Antibody substitutions at the surface of a bacterial FeoA-like protein

The target, a bacterial ferrous iron transporter FeoA-like domain-containing protein (possibly a single domain of it): MMPLTSVNPGKEVTLIDIYGGRGIRSKLYSMGLIPGVRLTVLGTRGGPILIAVNDTRLALGFGMAKRIMVE

The starting antibody Fv: VH: QVQLVQSGAEVKKPGSSVKVSCKASGGNFIYDDFSWVRQAPGQGLEYLGWIFLAPDTTKYNEKFKGRVTITADKSTSTAYMELSSLRSEDTAVYYCARGLDDGSDGIPIDYWGQGTMVTVSS VL: DVVMTQSPLSLPVTLGQPASISCRSSQSVLLNEVDNFLYWFQQRPGQSPRRLIYKASNRASGVPDRFSGSGSGTDFTLKISRVEAEDVGVYYCMQSLFNPLTFGQGTKLEIK

Modelled complex:
Amino acid sequence: MMPLTSVNPGKEVTLIDIYGGRGIRSKLYSMGLIPGVRLTVLGTRGGPILIAVNDTRLALGFGMAKRIMVE
Amino acid sequence: QVQLVQSGAEVKKPGSSVKVSCKASGGNFIYDDFSWVRQAPGQGLEYLGWIFLAPDTTKYNEKFKGRVTITADKSTSTAYMELSSLRSEDTAVYYCARGLDDGSDGIPIDYWGQGTMVTVSS
Amino acid sequence: DVVMTQSPLSLPVTLGQPASISCRSSQSVLLNEVDNFLYWFQQRPGQSPRRLIYKASNRASGVPDRFSGSGSGTDFTLKISRVEAEDVGVYYCMQSLFNPLTFGQGTKLEIK
Repeated sequence: MMPLTSVNPGKEVTLIDIYGGRGIRSKLYSMGLIPGVRLTVLGTRGGPILIAVNDTRLALGFGMAKRIMVE
Repeated sequence: QVQLVQSGAEVKKPGSSVKVSCKASGGNFIYDDFSWVRQAPGQGLEYLGWIFLAPDTTKYNEKFKGRVTITADKSTSTAYMELSSLRSEDTAVYYCARGLDDGSDGIPIDYWGQGTMVTVSS
Repeated sequence: DVVMTQSPLSLPVTLGQPASISCRSSQSVLLNEVDNFLYWFQQRPGQSPRRLIYKASNRASGVPDRFSGSGSGTDFTLKISRVEAEDVGVYYCMQSLFNPLTFGQGTKLEIK
């Protein structure tokens, strides 16, 4: 289990847990980022991480991405 | 209420190291961000790096690659910054800064410590 | 690194008059067309910096309403509607989206 910020581009991973308070959990859940979802890291260029979830692209800032645990 | 109390001023010789502490109270130590920023006399603000404890993650300004180490002790709610191979141009006030968990995408800086003067002279 | 450029660097102002400080970033700090990760800090002489504005336009708790922030993407402005003596100090913008976090050079506000 590792933070999303440590995943290399091109890899598909499963969201396991979210570290933080109720506010960050609710926000990520409303974006479809819940435990069990599959996502692919598409890239990063020193800033936000671009991911794909069910053919939808999302950009996550480092403040959110660091709290997402995957495997 | 959030407070950040830093260790006292230090005078160091070139080539030595300094370790500055930052005792945090209030907030949630594990879910908050802790950043280190310095200010040379009469100069602007310069970011050194950042730590987040859940999970243990650090990021550094690569300008200081190999010289800066940022750590924390969860049991005492204290963050540390160590700068090695000191030079005269490292003379500055070193601030710790804390960002509270607000669900934001950025790395917040909400509160600042009082600063620690580090003087490097022979 | 994202370069933050402030203008002017020195800002003498007559008491009671408005003041305006510009900050430009070398890359957009707007994420998902929603939030601008741009902060403004005030540093009074001999003090630690304090947060004035977060996410470009939100005033921090305890900051007087004569301070306002605006802008998006790469261009941002801090305004003081009526400068008071206590506003003397150095003002910094900062971006918080990219590592390393980077600050503008600072704008020294002084009463002429």

The site includes a target helix carrying Phe62, Gly63, Met64, Lys66 and Arg67, the preceding Ala59 to Gly61 stretch, and loops around Tyr19 and Pro48. The heavy chain faces the helix and the Tyr19 loop, while the light chain faces Pro48 and Ala59. Numbering is sequential along each chain.

Every structure here, like every gain, loss or unchanged result, is a computed estimate rather than a measurement. Each mutant is made from the running best, initially the starting Fv, and its substitutions carry forward only if it improves on that design.

1. Problem: What do heavy-chain Y31F and light-chain N32F do together? Solution: Computed binding goes down sharply. Heavy-chain Tyr31 lies against target Tyr19 and Gly20, and light-chain Asn32 hydrogen-bonds to the backbone of target Ala59. Phenylalanine lacks the polar group of either side chain, but the mutant cannot be placed reliably, so its contacts are unknown.

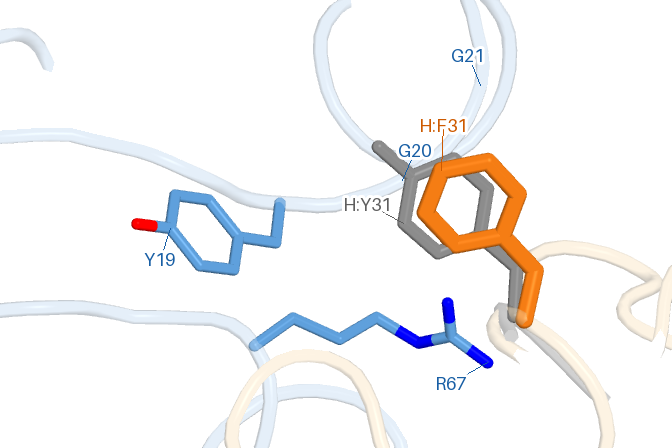
Heavy-chain Y31F, with the old side chain in gray, the new in orange, and target Tyr19, Gly20, Gly21 and Arg67 in blue. Throughout, dashed lines are the polar contacts of just the one model drawn; the description keeps to bonds found in a majority of the models.

2. Problem: How does heavy-chain Y31N fare with light-chain N32W? Solution: The pair is predicted to be damaging. The small heavy-chain Asn31 leaves target Tyr19 and Gly20 and only grazes Arg67. Light-chain Trp32 keeps a hydrogen bond to target Ala59 and reaches Leu50 and Leu58, but the extra nonpolar contact apparently does not compensate.

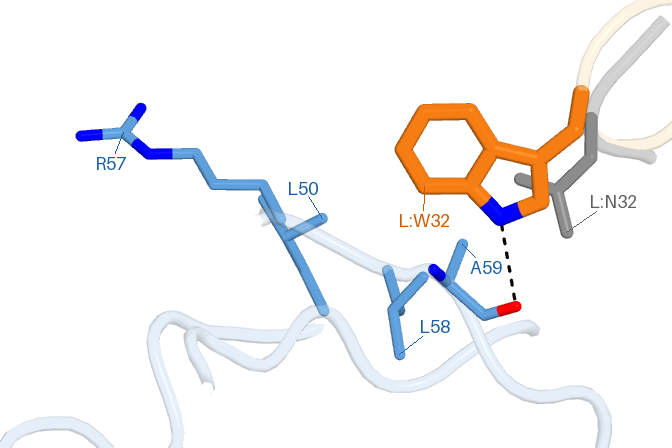
Light-chain N32W beside target Leu50, Arg57, Leu58 and Ala59.

3. Problem: What follows from heavy-chain P55L and D105P? Solution: They are predicted to destabilize the complex. Leu55 keeps target Tyr19 and Met69 but loses Pro3. Pro105 makes backbone hydrogen bonds with target Gly63 and Met64, giving up those to Gly61 and Phe62. Proline has neither a polar side chain nor a backbone NH, which may explain those losses.

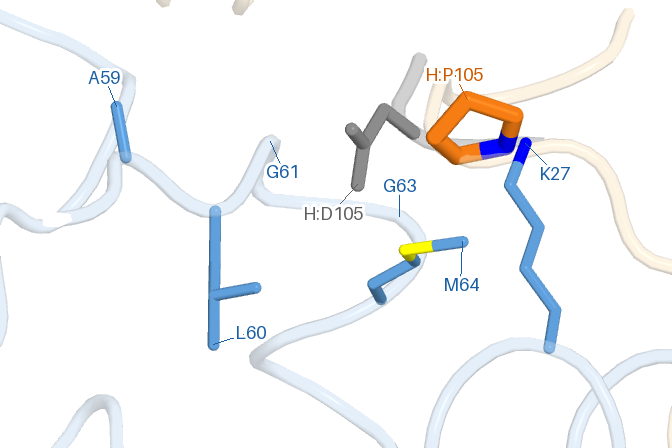
Heavy-chain D105P near target Gly61, Gly63 and Met64.

4. Problem: What is the effect of heavy-chain D105E with light-chain L97K? Solution: Computed binding goes down. The mutant has no dependable modelled position, so contacts cannot explain why. Glutamate may be too long to copy the aspartate's hydrogen bond to target Gly61, and lysine brings a charge where leucine meets the nonpolar target Pro48.

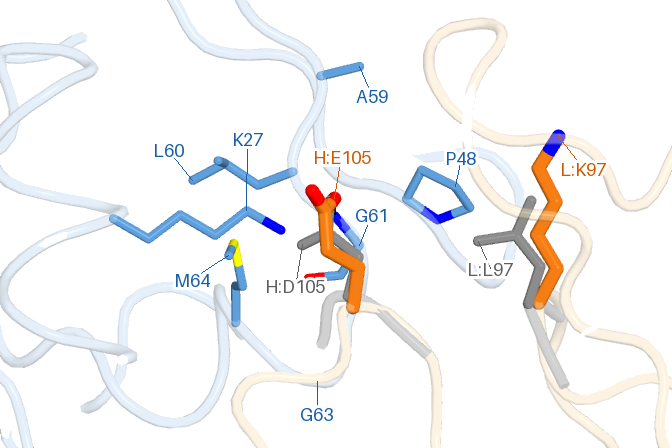
Heavy-chain D105E and light-chain L97K with target Pro48, Gly61, Gly63 and Met64.

5. Problem: How do heavy-chain Y31L and P55W compare with the running best? Solution: They are predicted to be tolerated, with no clear gain, and are not kept. Leu31 only brushes target Tyr19. Trp55 preserves contact with target Pro3, Tyr19 and Met69 and adds a hydrogen bond to the Lys66 backbone. A gain at one position may offset a loss at the other.

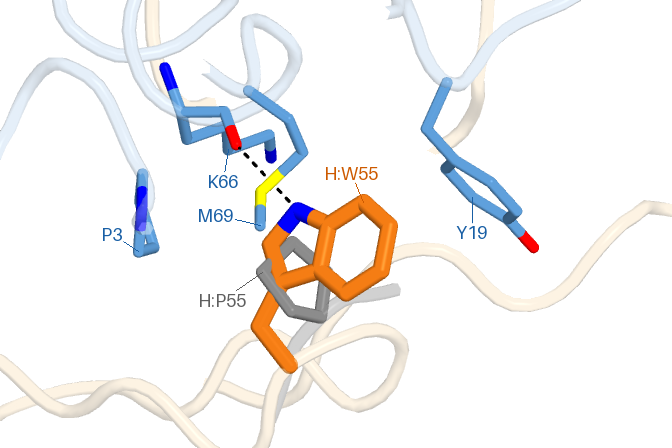
Heavy-chain P55W among target Pro3, Tyr19, Lys66 and Met69.

6. Problem: What happens with heavy-chain Y31D and light-chain L97E? Solution: This mutant is predicted to form a less stable complex. Despite their opposite charges, heavy-chain Asp31 scarcely reaches target Arg67, and the tyrosine's contacts with Tyr19 and Gly20 disappear. Light-chain Glu97 still meets target Pro48, whose ring offers nothing to balance a charge.

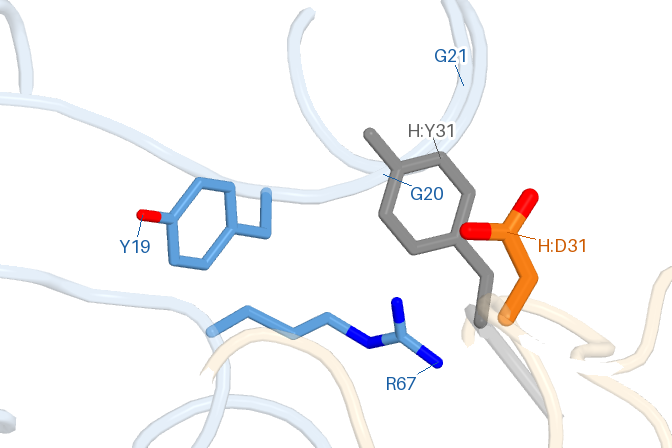
Heavy-chain Y31D with target Tyr19, Gly20, Gly21 and Arg67.

7. Problem: What do heavy-chain T57L and light-chain N99L do together? Solution: Computed binding goes up, and this mutant becomes the running best. Light-chain Leu99 rests against target Phe62, whereas the asparagine makes a backbone hydrogen bond with Gly46. Heavy-chain Leu57 only skims target Thr5 and Lys66. Covering the aromatic ring with leucine is a plausible benefit, though neither substitution is tested alone.

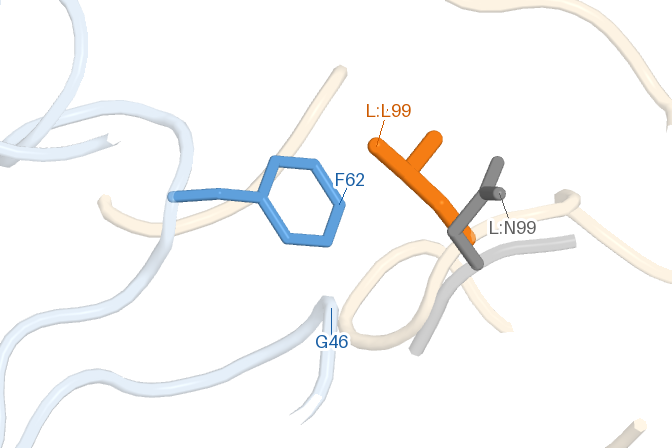
Light-chain N99L with target Gly46 and Phe62.

8. Problem: How does heavy-chain D101E fare with light-chain L97M? Solution: The pair is predicted to be severely damaging. Heavy-chain Asp101 forms a salt bridge with target Arg67 and a hydrogen bond to the Gly21 backbone. Glutamate keeps neither, and the antibody shifts, suggesting that charge alone is insufficient. Light-chain Met97 adds contacts with target Arg45 and Gly47 without rescuing the mutant.

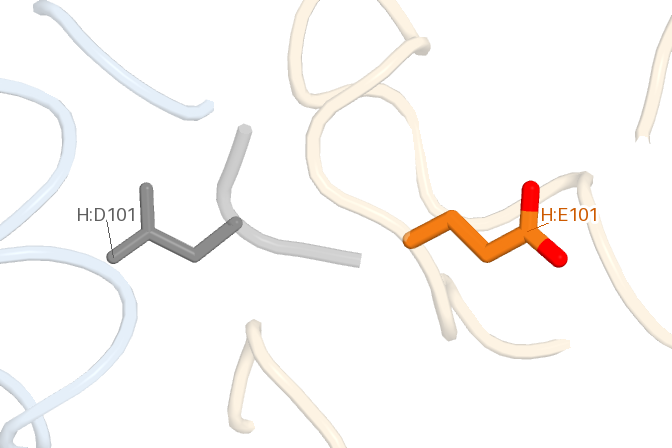
Heavy-chain D101E, with the old antibody laid onto the new pose and no target residue near enough to draw.

9. Problem: What follows from light-chain N32W and L97Y? Solution: Computed binding goes down. Trp32 touches target Ala59 but loses the asparagine's hydrogen bond. Tyr97 stays against target Pro48, while light-chain Leu31 loses contact with that proline. The larger rings may crowd this edge of the interface.

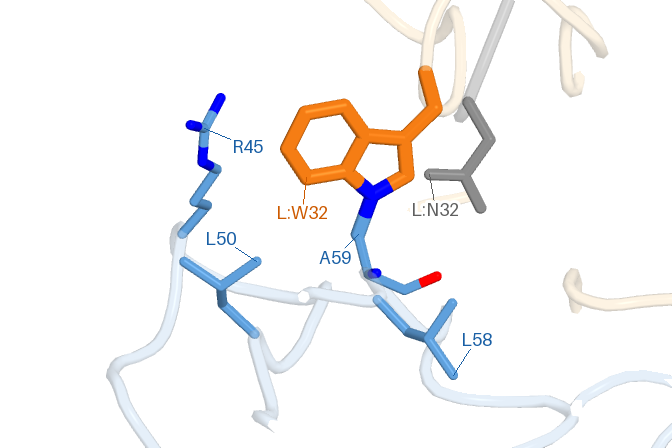
Light-chain N32W near target Arg45, Leu50, Leu58 and Ala59.

10. Problem: What is the effect of heavy-chain D105F and I107Y? Solution: They are predicted to destabilize the complex greatly. Phe105 gives up the hydrogen bonds to target Gly61, Phe62 and Gly63, and heavy-chain Gly103 loses its bond to target Lys27. Tyr107 still meets target Phe62, so the disrupted polar network seems the likelier cause.

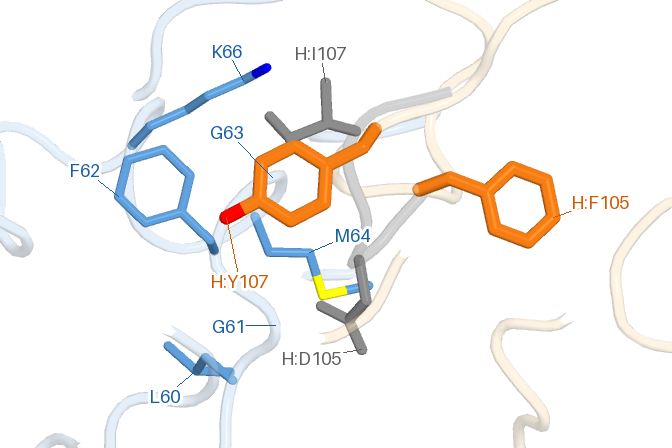
Heavy-chain D105F and I107Y beside target Gly61, Phe62, Gly63 and Met64.

11. Problem: What happens with heavy-chain D101L and light-chain L97V? Solution: Computed binding goes down steeply. Heavy-chain Leu101 touches target Arg67 but can supply neither the salt bridge nor the side-chain hydrogen bond to Gly21. Heavy-chain Gly103 also loses its bond to target Lys27. Light-chain Val97 retains contact with target Pro48, so the missing carboxylate is the main suspect.

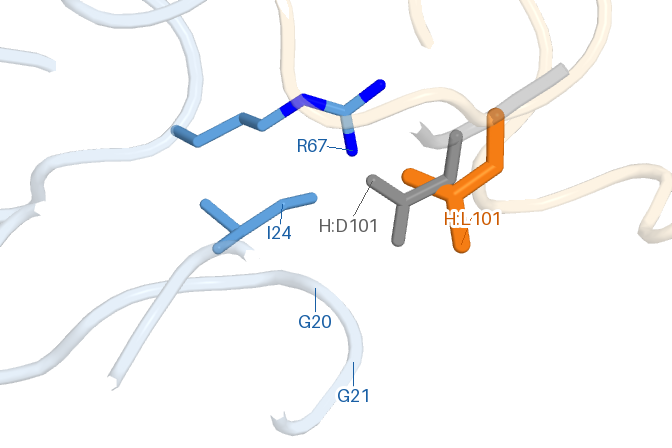
Heavy-chain D101L with target Gly20, Gly21, Ile24 and Arg67.

12. Problem: How do heavy-chain P55A and D105N compare with the running best? Solution: They are predicted to be advantageous, and both carry forward. Asn105 preserves the aspartate's contacts from target Gly61 to Met64, and heavy-chain Ser104 gains a backbone hydrogen bond with Met64. Ala55 trades target Tyr19 and Met69 for Pro3. A neutral amide may be easier to bury than a similarly shaped carboxylate, although alanine could also contribute.

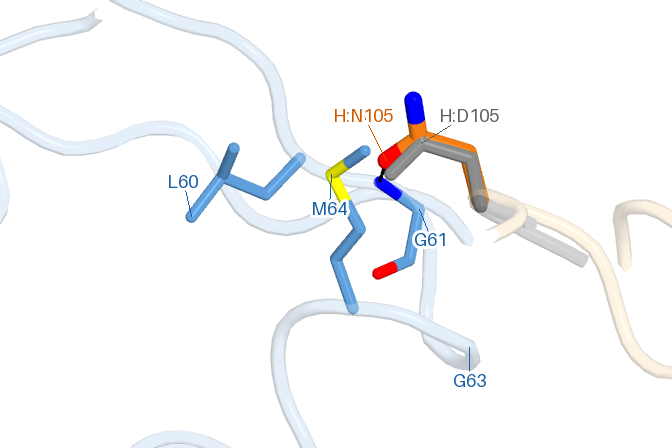
Heavy-chain D105N beside target Leu60, Gly61, Gly63 and Met64.

13. Problem: What do heavy-chain N105T and light-chain L99Y do together? Solution: The complex is predicted to be destabilized. Heavy-chain Thr105 makes no lasting target contact, and neighboring Gly103 and Ser104 lose their backbone hydrogen bonds to the target, perhaps because threonine's branching alters the loop. Light-chain Tyr99 bonds to the backbone of target Gly46, as leucine does in the running best, but loses Phe62.

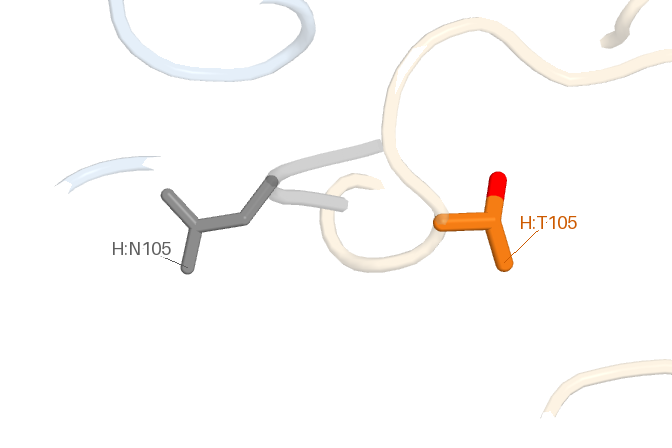
Heavy-chain N105T, with the old antibody laid onto the new pose and no target residue within drawing range.

14. Problem: How does heavy-chain S104M fare with light-chain F37N? Solution: Computed binding goes up, giving a new running best. Direct contacts do not explain it: heavy-chain Met104 keeps the backbone bond with target Met64, and light-chain position 37 has no steady target contact either way. The effect may be indirect. Heavy-chain Asp102 gains hydrogen bonds to target Gly21 and Ile24 as heavy-chain Asp101 releases Gly21, and heavy-chain Asp33 adds a salt bridge to target Arg67.

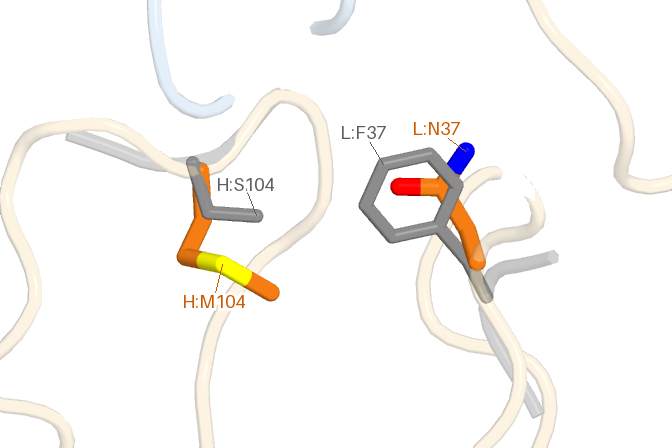
Heavy-chain S104M and light-chain F37N, with no target residue near enough to draw.

15. Problem: What follows from heavy-chain F52E and N105H? Solution: The combination is predicted to be highly damaging. No trustworthy arrangement emerges, so explanations are tentative. Glutamate removes the ring lying against target Lys66 and Arg67, and histidine may be too bulky for the asparagine's place beside target Gly61.

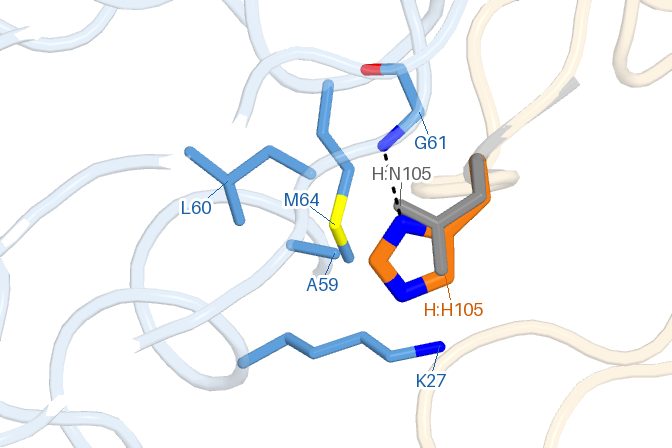
Heavy-chain N105H with target Lys27, Leu60, Gly61 and Met64.

16. Problem: What is the effect of light-chain L31F and N32L? Solution: Computed binding goes down. Phe31 retains target Pro48, Ala59 and Leu60 and also reaches Gly61, but the Leu32 side chain cannot hydrogen-bond to Ala59. Heavy-chain bonds to target Ile24 and Met64 vanish too. These polar losses may outweigh the added surface.

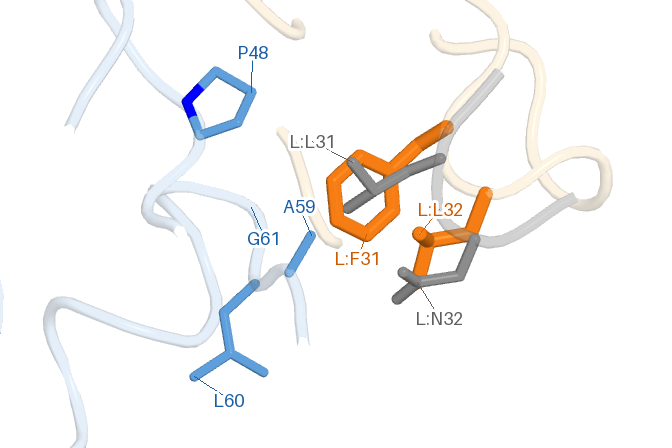
Light-chain L31F and N32L beside target Pro48, Ala59, Leu60 and Gly61.

17. Problem: What happens with heavy-chain L53P and L57T? Solution: Computed binding holds about level, and the running best stands. Position 53 has no steady target contact with either residue. Thr57 loses leucine's closer fit against target Pro3 and Lys66, while heavy-chain Phe52 and Ala55 gain contact with target Tyr19. Leucine at 57 appears dispensable in this setting.

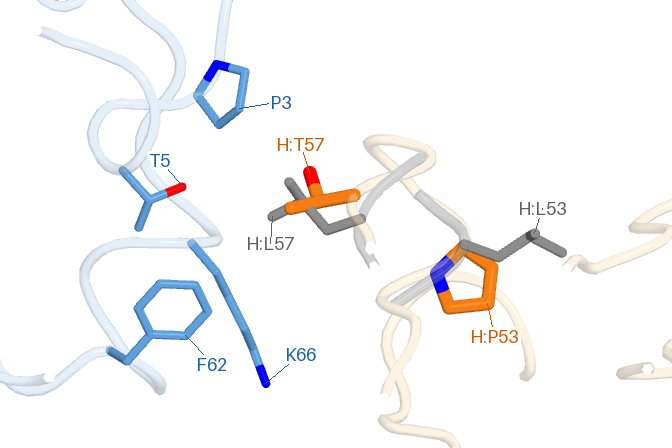
Heavy-chain L57T and L53P with target Pro3, Thr5, Phe62 and Lys66.

18. Problem: How do heavy-chain N105L and I107F compare with the running best? Solution: They are predicted to destabilize the complex strongly. Leu105 is close to asparagine in size but loses its hydrogen bonds, and heavy-chain Asp102 loses its bonds to target Gly21 and Ile24. Phe107 still touches target Phe62, which suggests that polarity at 105 matters as well as size.

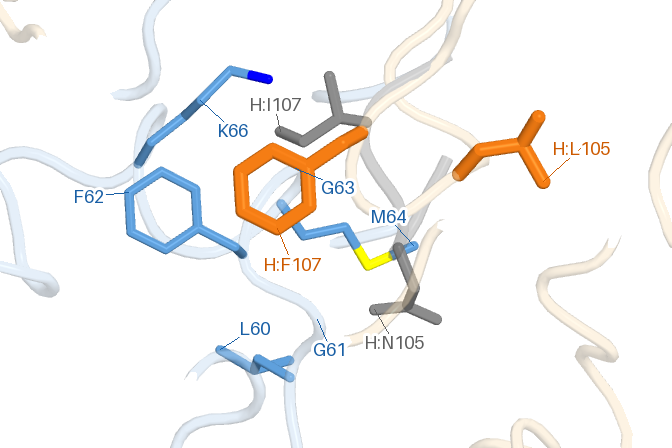
Heavy-chain N105L and I107F near target Gly61, Phe62, Gly63 and Met64.

The overall best is mutant 14, with computed binding far above that of the starting Fv. It carries heavy-chain P55A, T57L, S104M and D105N, plus light-chain F37N and N99L.

Its sequence: VH: QVQLVQSGAEVKKPGSSVKVSCKASGGNFIYDDFSWVRQAPGQGLEYLGWIFLAADLTKYNEKFKGRVTITADKSTSTAYMELSSLRSEDTAVYYCARGLDDGMNGIPIDYWGQGTMVTVSS VL: DVVMTQSPLSLPVTLGQPASISCRSSQSVLLNEVDNNLYWFQQRPGQSPRRLIYKASNRASGVPDRFSGSGSGTDFTLKISRVEAEDVGVYYCMQSLFLPLTFGQGTKLEIK

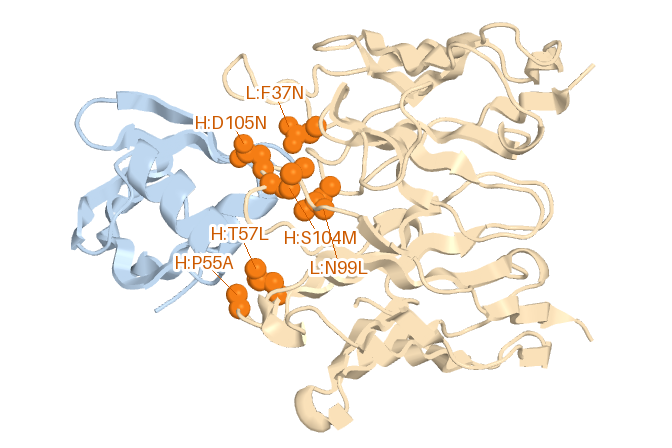
The whole final complex, with the target in pale blue, the antibody in pale orange and side chains that differ from the start as orange spheres.

Against this target, the predictions favor a heavy-chain CDR3 that hydrogen-bonds to exposed target backbone. Position 105 suits asparagine or aspartate, short polar residues that bond to target Gly61; every mutant with anything else there fares worse. Aspartate is also favored near target Gly21 and Arg67, supplied first by heavy-chain Asp101 and, in the best design, by Asp102. Heavy-chain Asp33 complements the positive charges of target Lys66 and Arg67.

Around these bonds, the predictions favor nonpolar cover. Heavy-chain Trp50 and Ile107 join light-chain Leu99 at target Phe62, while heavy-chain Tyr31 and Phe52 lay rings against target Tyr19 and the basic pair, respectively. Light-chain Leu31, Leu97 and Phe98 surround target Pro48, and light-chain Asn32 supplies a compact amide for target Ala59. Heavy-chain positions 55 and 57 appear more permissive.

Because the substitutions come in pairs, these preferences remain inferences. The predictions argue against lengthening or removing the acidic side chain at heavy-chain 101, placing large or nonpolar residues at heavy-chain 105 or light-chain 32, and introducing charge at light-chain 97.